# Mutating a minibinder against a chaperonin

Target, a chaperonin: MTENTNNDSSVQVDEKMIIDDIQKALKFEFTRDILIKPLPVEYVEKEITEPVATGKKDKDGVDKYDTKTEVKKVPTTFRKGIVLAIPSGYEWQDKNNHPEVGDTIAFPAKAAAYFDLFKDSQLVNPYNVVAFIKKSKA

Starting binder: SNFNLRAKRPKIKAFGESAVQDPERAAELAKELLREAAEASGSPDSPEVQRFKSFLLRILKALEIMISDELFERFAEVIRNN

The predicted pose of the binder on its target:
């Protein structure tokens, strides 16, 4: 009766092979840009201080002004994304230390274009990658 | 059951590829596959069909970065209702 375990394993192997075949068949070959999954936009706080008229005058008859400080959250000018694909045949300056699939890259926000054939995907030219973090390993 | 994953592999592969490349065809293929699974097991409510529905959903999950949330839910609804 332990044969059911072997049959279940064979079905799981067949299912994994089918999924793997589908994923392999759907692999776009990108020619110039890195395909990424963008990470959520990050924000920084920016204080903006403006003069605000009080409607009152000081002892010299000069209009009194107060200050109004407003903290705004503005998006960062750089973004992060997880590498999904590297363009085919791209020649890195450092052959041994460069972004690979699964790594996180940083790039200027304006350097990314949506790749709307895929869900939540963007393209970034490798020239615009300013930093990367290798994916964690055990 | 007469429903053999290996025999159906080409059509299952076509479903997965079409989910990204031709969603209307993917919906048709899912319906065809589920009808065939129900015929082989004798019932659309059989455990065999329910396991196969789960497998089709796992295919879609494996492709989720390439399939919009709206389209994923459309396929999930097709799978649940057939």
């Amino acid at each position: 009766m332990t044969e059911n375990t072997n049959n279940d394993s064979s079905v799981q192997v067949d299912e994994k092979m089918i999924i793997d075949d589908i994923q392999k068949a759907l692999k776009f070959e990108f020619t110039r840009d890195i395909l990424i999954k963008p990470l959520p936009v990050e924000y920084v706080e920016k204080e903006i201080t403006e003069p605000v008229a009080t409607g009152k005058k000081d002892k010299d008859g000069v209009d009194k002004y107060d200050t109004k400080t407003e903290v705004k959250k503005v998006p960062t000018t750089f973004r992060k994304g997880i590498v999904l694909a590297i363009p085919s045949g791209y020649e890195w300056q450092d052959k041994n230390n460069h972004p690979e699939v699964g790594d996180t890259i940083a790039f200027p926000a304006k350097a990314a274009a949506y790749f709307d054939l895929f869900k939540d995907s963007q393209l970034v030219n490798p020239y615009n990658v300013v930093a990367f973090i290798k994916k964690s390993k055990a | 059951s007469n429903f053999n994953l290996r025999a159906k592999r080409p059509k299952i592969k076509a479903f997965g590829e079409s989910a990204v490349q031709d969603p209307e065809r993917a919906a048709e293929l899912a319906k065809e596959l589920l009808r065939e699974a129900a015929e082989a097991s004798g019932s659309p409510d059989s455990p065999e069909v329910q396991r196969f529905k789960s497998f089709l959903l796992r295919i879609l999950k494996a492709l989720e970065i390439m399939i919009s949330d709206e389209l994923f839910e459309r396929f999930a609804e097709v799978i649940r209702n057939n």

Every structure here, and every gain, loss or tie in binding, was computed rather than measured.

## R9Q+E64G

R9Q+E64G lowered predicted affinity relative to the starting binder, the first baseline. In binder helix 1, R9 had rested against target I18 and formed a salt bridge with target D21, while the binder's loop residue E64 only grazed target K119. Glutamine lacks the charge for that bridge and glycine loosens a loop, so either could have hurt. The variant could not be placed reliably on the target.

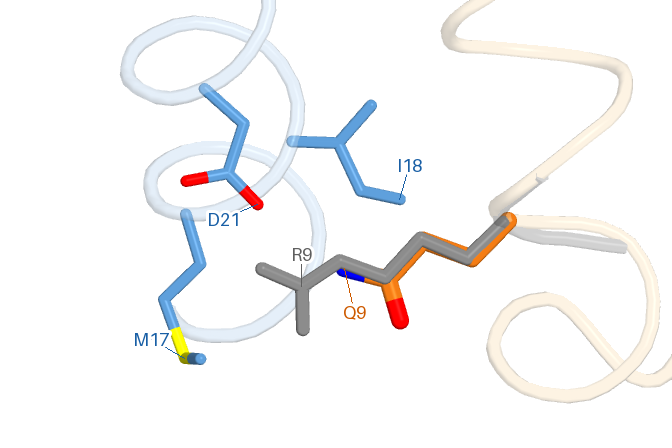
R9Q overlaid on the earlier pose near target M17, I18 and D21, with the old side chain gray, the new one orange and target residues blue. Throughout, dashed lines are the polar contacts of just the one model drawn; some don't hold up in repeat predictions, and the text doesn't count them.

## Q21A+M66D

With Q21A+M66D, predicted binding weakened. Binder Q21 and M66 had both leaned on target L26, and M66 also reached target F118. No dependable pose emerged, but a charged aspartate plausibly suited this greasy patch poorly, and alanine offered less to pack with.

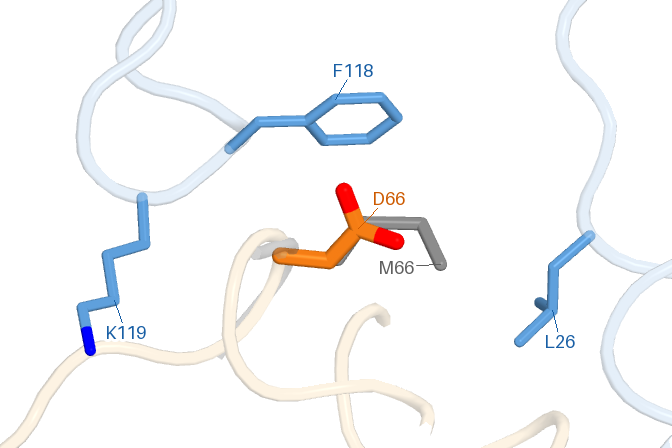
M66D overlaid on the earlier pose beside target L26, F118 and K119.

## R6M+I67L

R6M+I67L left predicted affinity essentially unaltered, and the baseline stayed. Binder R6 had formed a salt bridge with target D14, whereas I67 only brushed target K119. Methionine cannot keep that bridge, suggesting it was dispensable here, although the new contacts were uncertain.

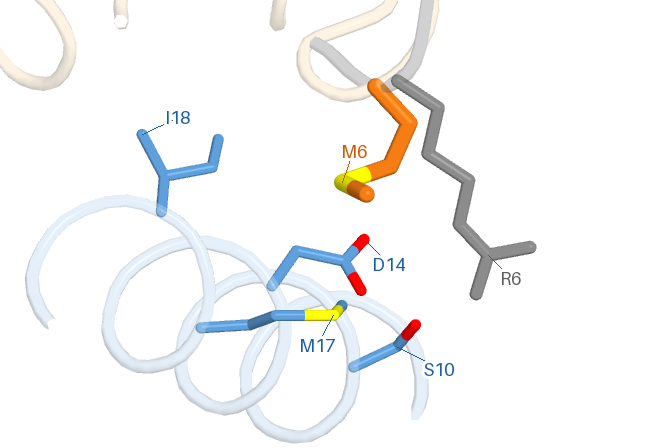
R6M near target S10, D14, M17 and I18.

## G16F+S68Y

Under G16F+S68Y, the modelled interface became weaker. Both small binder residues had made only glancing contact, G16 with target I22 and L26, and S68 with target K119. Aromatic rings may have crowded these spots, though there was no trustworthy pose to confirm it.

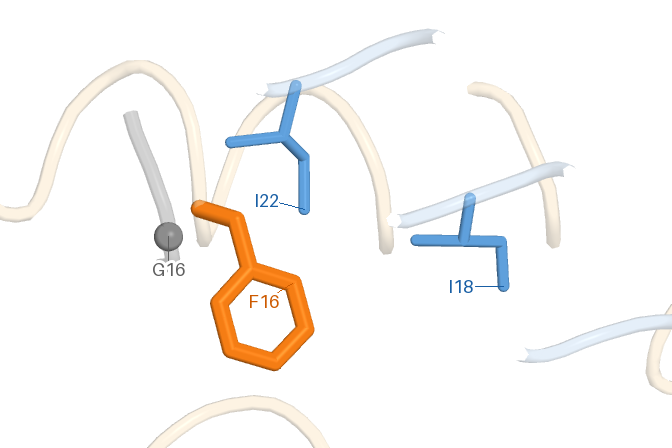
G16F beside target I18 and I22.

## R58H+M66D

For the R58H+M66D variant, predicted affinity declined. R58, in binder helix 3, had paired with target E15, a job less suited to the shorter, mostly neutral histidine. M66D again replaced a hydrophobic partner of target L26 and F118 with a charge. The pose was unresolved, and neither mutation could be blamed alone.

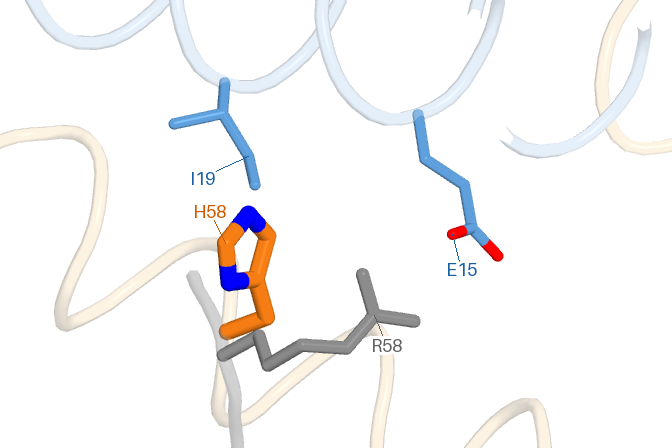
R58H overlaid on the earlier pose near target E15 and I19.

## R9L+E17D+E64Q

Against the baseline, R9L+E17D+E64Q lost on predicted affinity. Leucine could not reproduce binder R9's salt bridge to target D21, and aspartate shortened a side chain that had lain against target A25 and L26. E64Q neutralized a marginal neighbor of target K119. Without a reliable pose, lost charge and reach remained only possible causes.

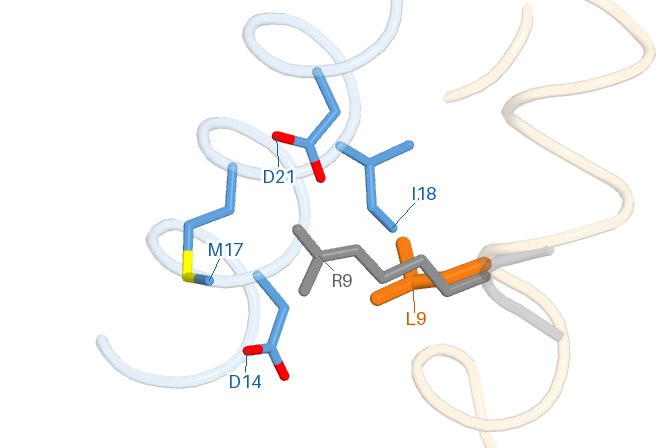
R9L overlaid on the earlier pose among target D14, M17, I18 and D21.

## E17L+I65Y

E17L+I65Y neither raised nor lowered predicted affinity appreciably, and was not kept. Binder E17 had contacted target A25 and L26, while I65 touched target L84 and shared a backbone hydrogen bond with target K119. A helpful leucine might have offset an awkward tyrosine, but the variant's placement was too uncertain to tell.

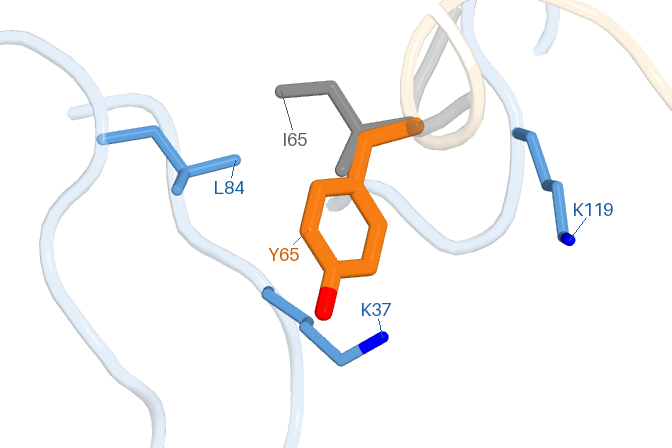
I65Y overlaid on the earlier pose near target K37, L84 and K119.

## S18A+E64P

With S18A+E64P, predicted binding improved greatly, and this variant became the baseline. Where binder E64 had skimmed target K119, P64 nestled against target Q23, L26 and F118 and made a backbone hydrogen bond with K119. Nearby, binder K61 gained a hydrogen bond to that same lysine and I65 reached target L26 and K27, although binder Q21 and L63 lost packing.

Proline probably helped by stiffening the loop and presenting a nonpolar ring. Binder position 18 had no lasting contact before or after, but alanine favors helices and may have contributed.

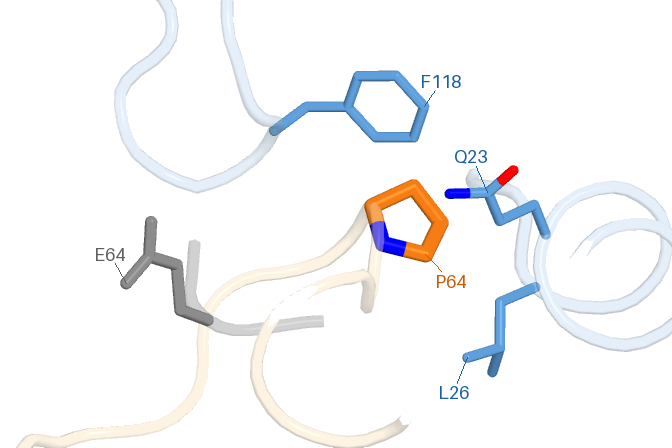
E64P beside target Q23, L26 and F118, with the old binder overlaid on the new pose.

## K13Y+E17Y+F55L

K13Y+E17Y+F55L severely compromised predicted affinity. Binder K13 had lain against target D21 and I22, E17 against target A25, and F55 across target E15, I18 and I19. Two tyrosines may have overfilled the face of helix 1 while leucine covered less from helix 3, but no clear pose was found.

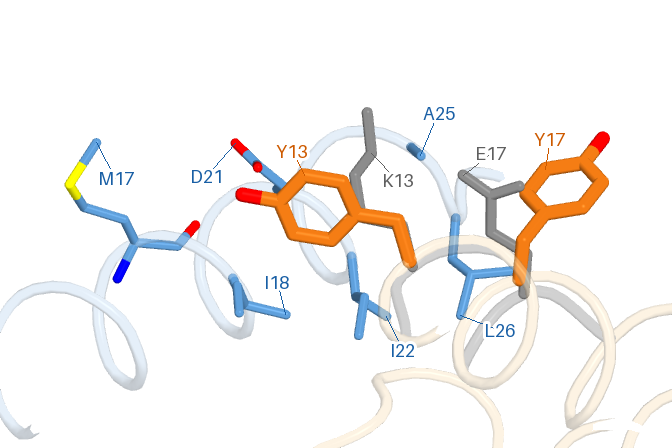
K13Y+E17Y overlaid on the earlier pose near target D21, I22, A25 and L26.

## R51M+I59L

Under R51M+I59L, the predicted interface became weaker. In binder helix 3, R51 had formed a salt bridge with target E15, whereas M51 found no stable partner. L59 touched target I22 just as I59 had. The lost bridge was the likelier cause, though leucine's different shape could also have mattered.

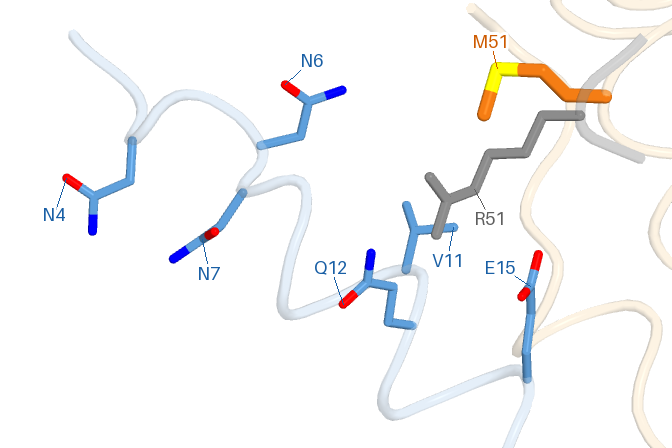
R51M near target V11, Q12 and E15.

## R6S+I12H+L63A

For the R6S+I12H+L63A variant, computed affinity declined sharply. Serine removed the charge that paired with target D14, histidine put a polar ring where binder I12 had met target I18, and alanine trimmed a lightly engaged loop residue. The pose was uncertain, but losing R6 had been tolerated earlier, which pointed tentatively toward the other mutations.

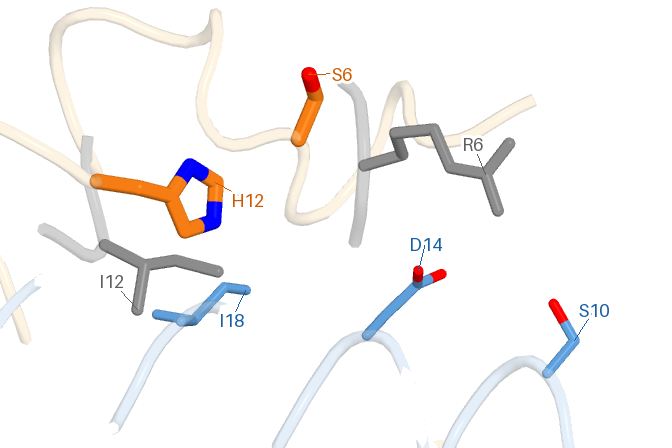
R6S+I12H overlaid on the earlier pose near target S10, D14 and I18.

## V20I+R51P+P64A

Against the baseline, V20I+R51P+P64A lost heavily on predicted affinity. V20I enlarged a side chain touching target L26. R51P removed a partner of target E15 and risked kinking helix 3, while P64A took away the ring that had fitted against target Q23, L26 and F118. No reliable structure separated these effects.

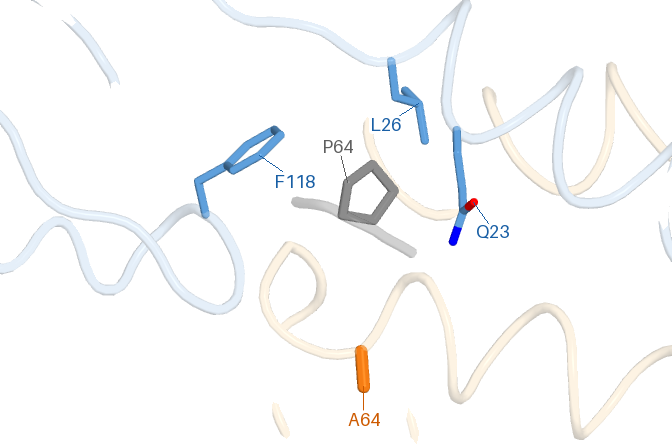
P64A overlaid on the earlier pose beside target Q23, L26 and F118.

## R9K+R51K

R9K+R51K left predicted affinity about level, so the baseline stood. Binder K9 kept arginine's contact with target I18 and its salt bridge to D21, though it no longer reached M17. Binder K51 paired with target D8 instead of E15, and L63 gained a backbone hydrogen bond to target K119. Positive charge seemed to matter more than which residue supplied it.

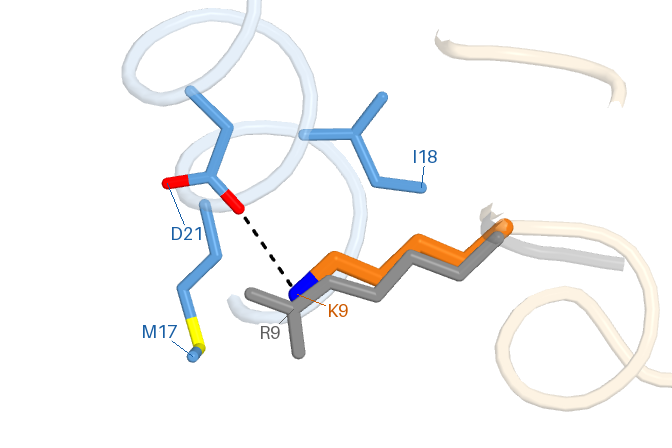
R9K beside target M17, I18 and D21.

## K61S+L63F

With K61S+L63F, predicted binding weakened dramatically. Binder K61 had made a backbone hydrogen bond to target K119, and L63 had only lightly touched target I22, L26 and K119. These contacts did not explain so large a loss, and the new pose was unclear. Phenylalanine's bulk or serine's weak helix preference may have distorted the turn out of helix 3.

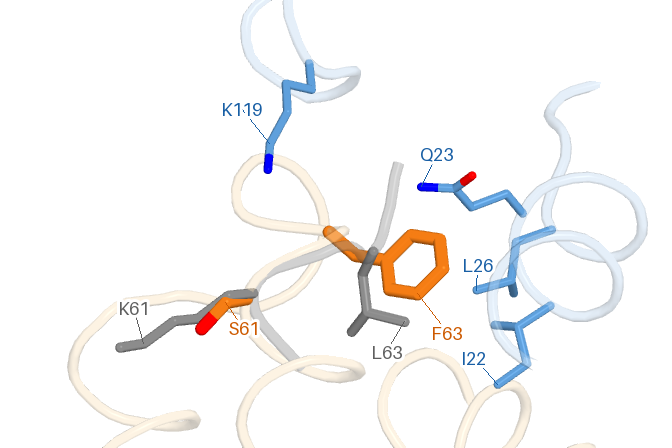
K61S+L63F overlaid on the earlier pose near target I22, Q23, L26 and K119.

## F55I+R58H

Predicted affinity was compromised by F55I+R58H. Binder F55 had spanned target E15, I18 and I19, but I55 reached only E15, and H58 replaced a salt bridge to E15 with a hydrogen bond. Binder R51, I59 and I65 also lost contacts, although A62 picked up target I19. Helix 3 apparently benefited from a broad ring and positive charge here.

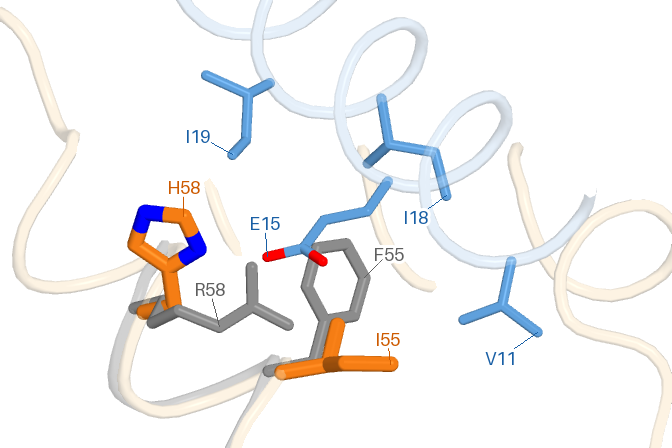
F55I+R58H near target V11, E15, I18 and I19.

## R58A+P64G

Under R58A+P64G, the modelled interface became much weaker. Alanine could not maintain binder R58's salt bridge to target E15, and glycine offered neither proline's rigidity nor its packing against target Q23, L26 and F118. Both losses may have counted, though the variant had no convincing pose.

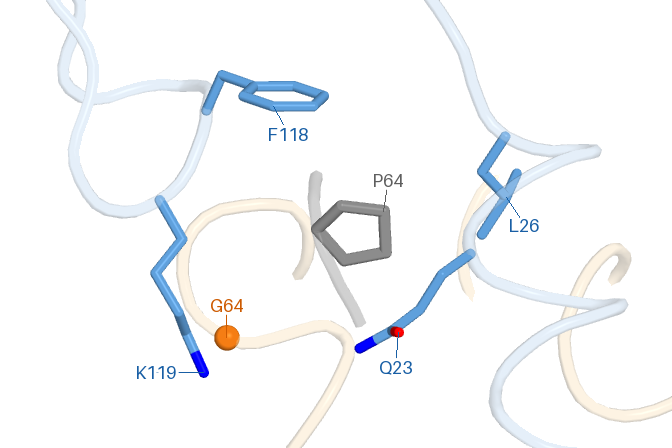
P64G overlaid on the earlier pose beside target Q23, L26, F118 and K119.

## I12S+P64V

For the I12S+P64V variant, predicted affinity fell steeply. Small, polar serine replaced a hydrophobic partner of target I18, while valine kept binder position 64 nonpolar but released proline's backbone constraint. The new contacts were unresolved. Every replacement of P64 fared badly, suggesting the ring mattered, although each came with other mutations.

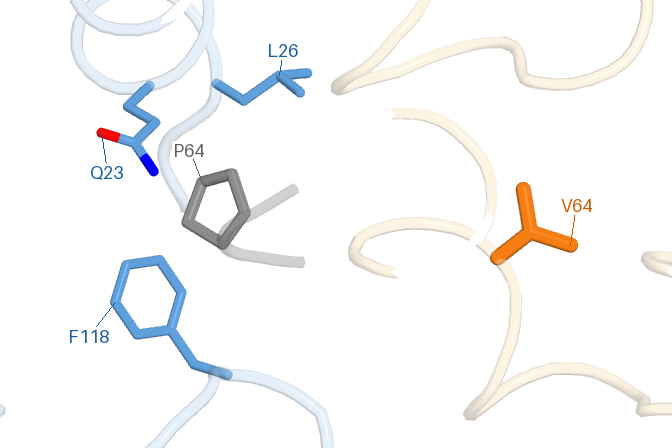
P64V overlaid on the earlier pose beside target Q23, L26 and F118.

## K13I+E17I+S68P

Against the baseline, K13I+E17I+S68P won by a wide margin on predicted affinity and was carried forward. Binder I13 kept lysine's contacts with target D21 and I22 and added L84. Binder I17 extended glutamate's contact with target A25 to L26 and L84. The pose shifted, bringing binder P10 onto target K37 and I82, and L5 onto target I18. Binder K61 and P64 gave up their hydrogen bonds to target K119, and P64 left target F118.

Compact hydrophobic side chains probably suited this largely nonpolar surface better than charges or bulky tyrosines. Binder position 68 made no persistent contact either way, but its proline could have helped shape the loop.

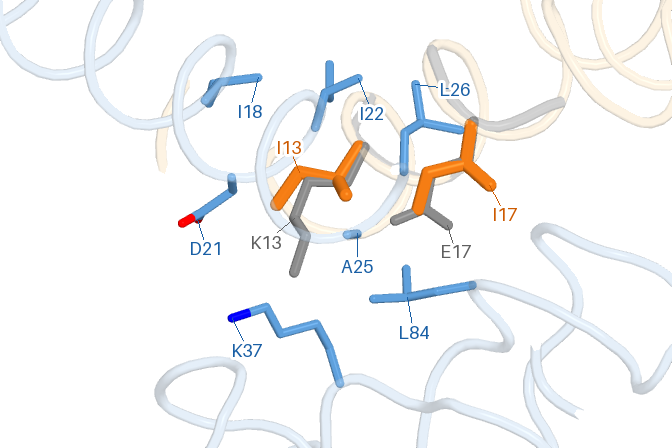
K13I+E17I near target D21, I22, A25, L26 and L84, with the old binder overlaid on the new pose.

## D69E+L71N

D69E+L71N raised predicted affinity and became the baseline. Both positions lay in binder helix 4, without sustained target contact before or after. Elsewhere, binder I17, Q21 and R58 gained packing against target I22, L26 and E15, respectively, while binder L5, R51 and F55 lost their respective contacts with target I18, E15 and I19. The effect was presumably indirect, as the contacts did not clearly explain it.

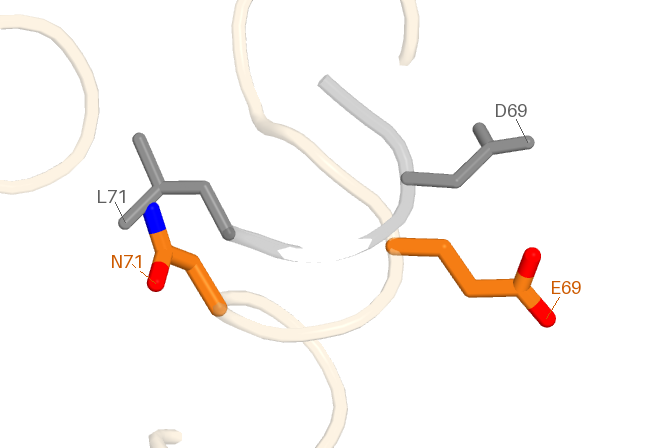
D69E+L71N, with no target residue near enough to draw.

## What the predictions favored

The best design carried S18A+E64P, K13I+E17I+S68P and D69E+L71N, and was predicted to bind far better than the start.

Final binder: SNFNLRAKRPKIIAFGIAAVQDPERAAELAKELLREAAEASGSPDSPEVQRFKSFLLRILKALPIMIPEENFERFAEVIRNN

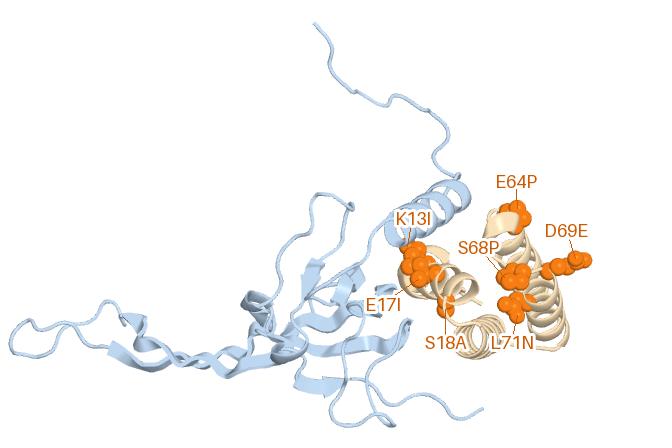
The final complex, with the target pale blue, the binder pale orange and side chains changed from the start as orange spheres.

The predictions favored a hydrophobic face on binder helix 1, with P10, I12, I13, I17 and V20 covering target I18, I22, A25, L26, I82 and L84. Aromatic F55 and nonpolar A62, L63 and M66 extended that binder surface. Proline at binder position 64 also appeared valuable, perhaps for loop shape, since it was not among the final contacts.

Around this core, the models favored positive side chains facing target acids. Binder R6 and R9 ended up paired with target D14, R58 with target E15, and R25 in helix 2 with target D103. Lysine was tolerated at binder positions 9 and 51.

The combinations that predictions disfavored removed positive charge at binder positions 9, 51 or 58, put polar residues at 12 or 66, shrank F55, replaced P64, or added aromatic rings at 13, 16, 17, 63 or 68. Because the mutations came in groups, these warnings were less certain for any single position.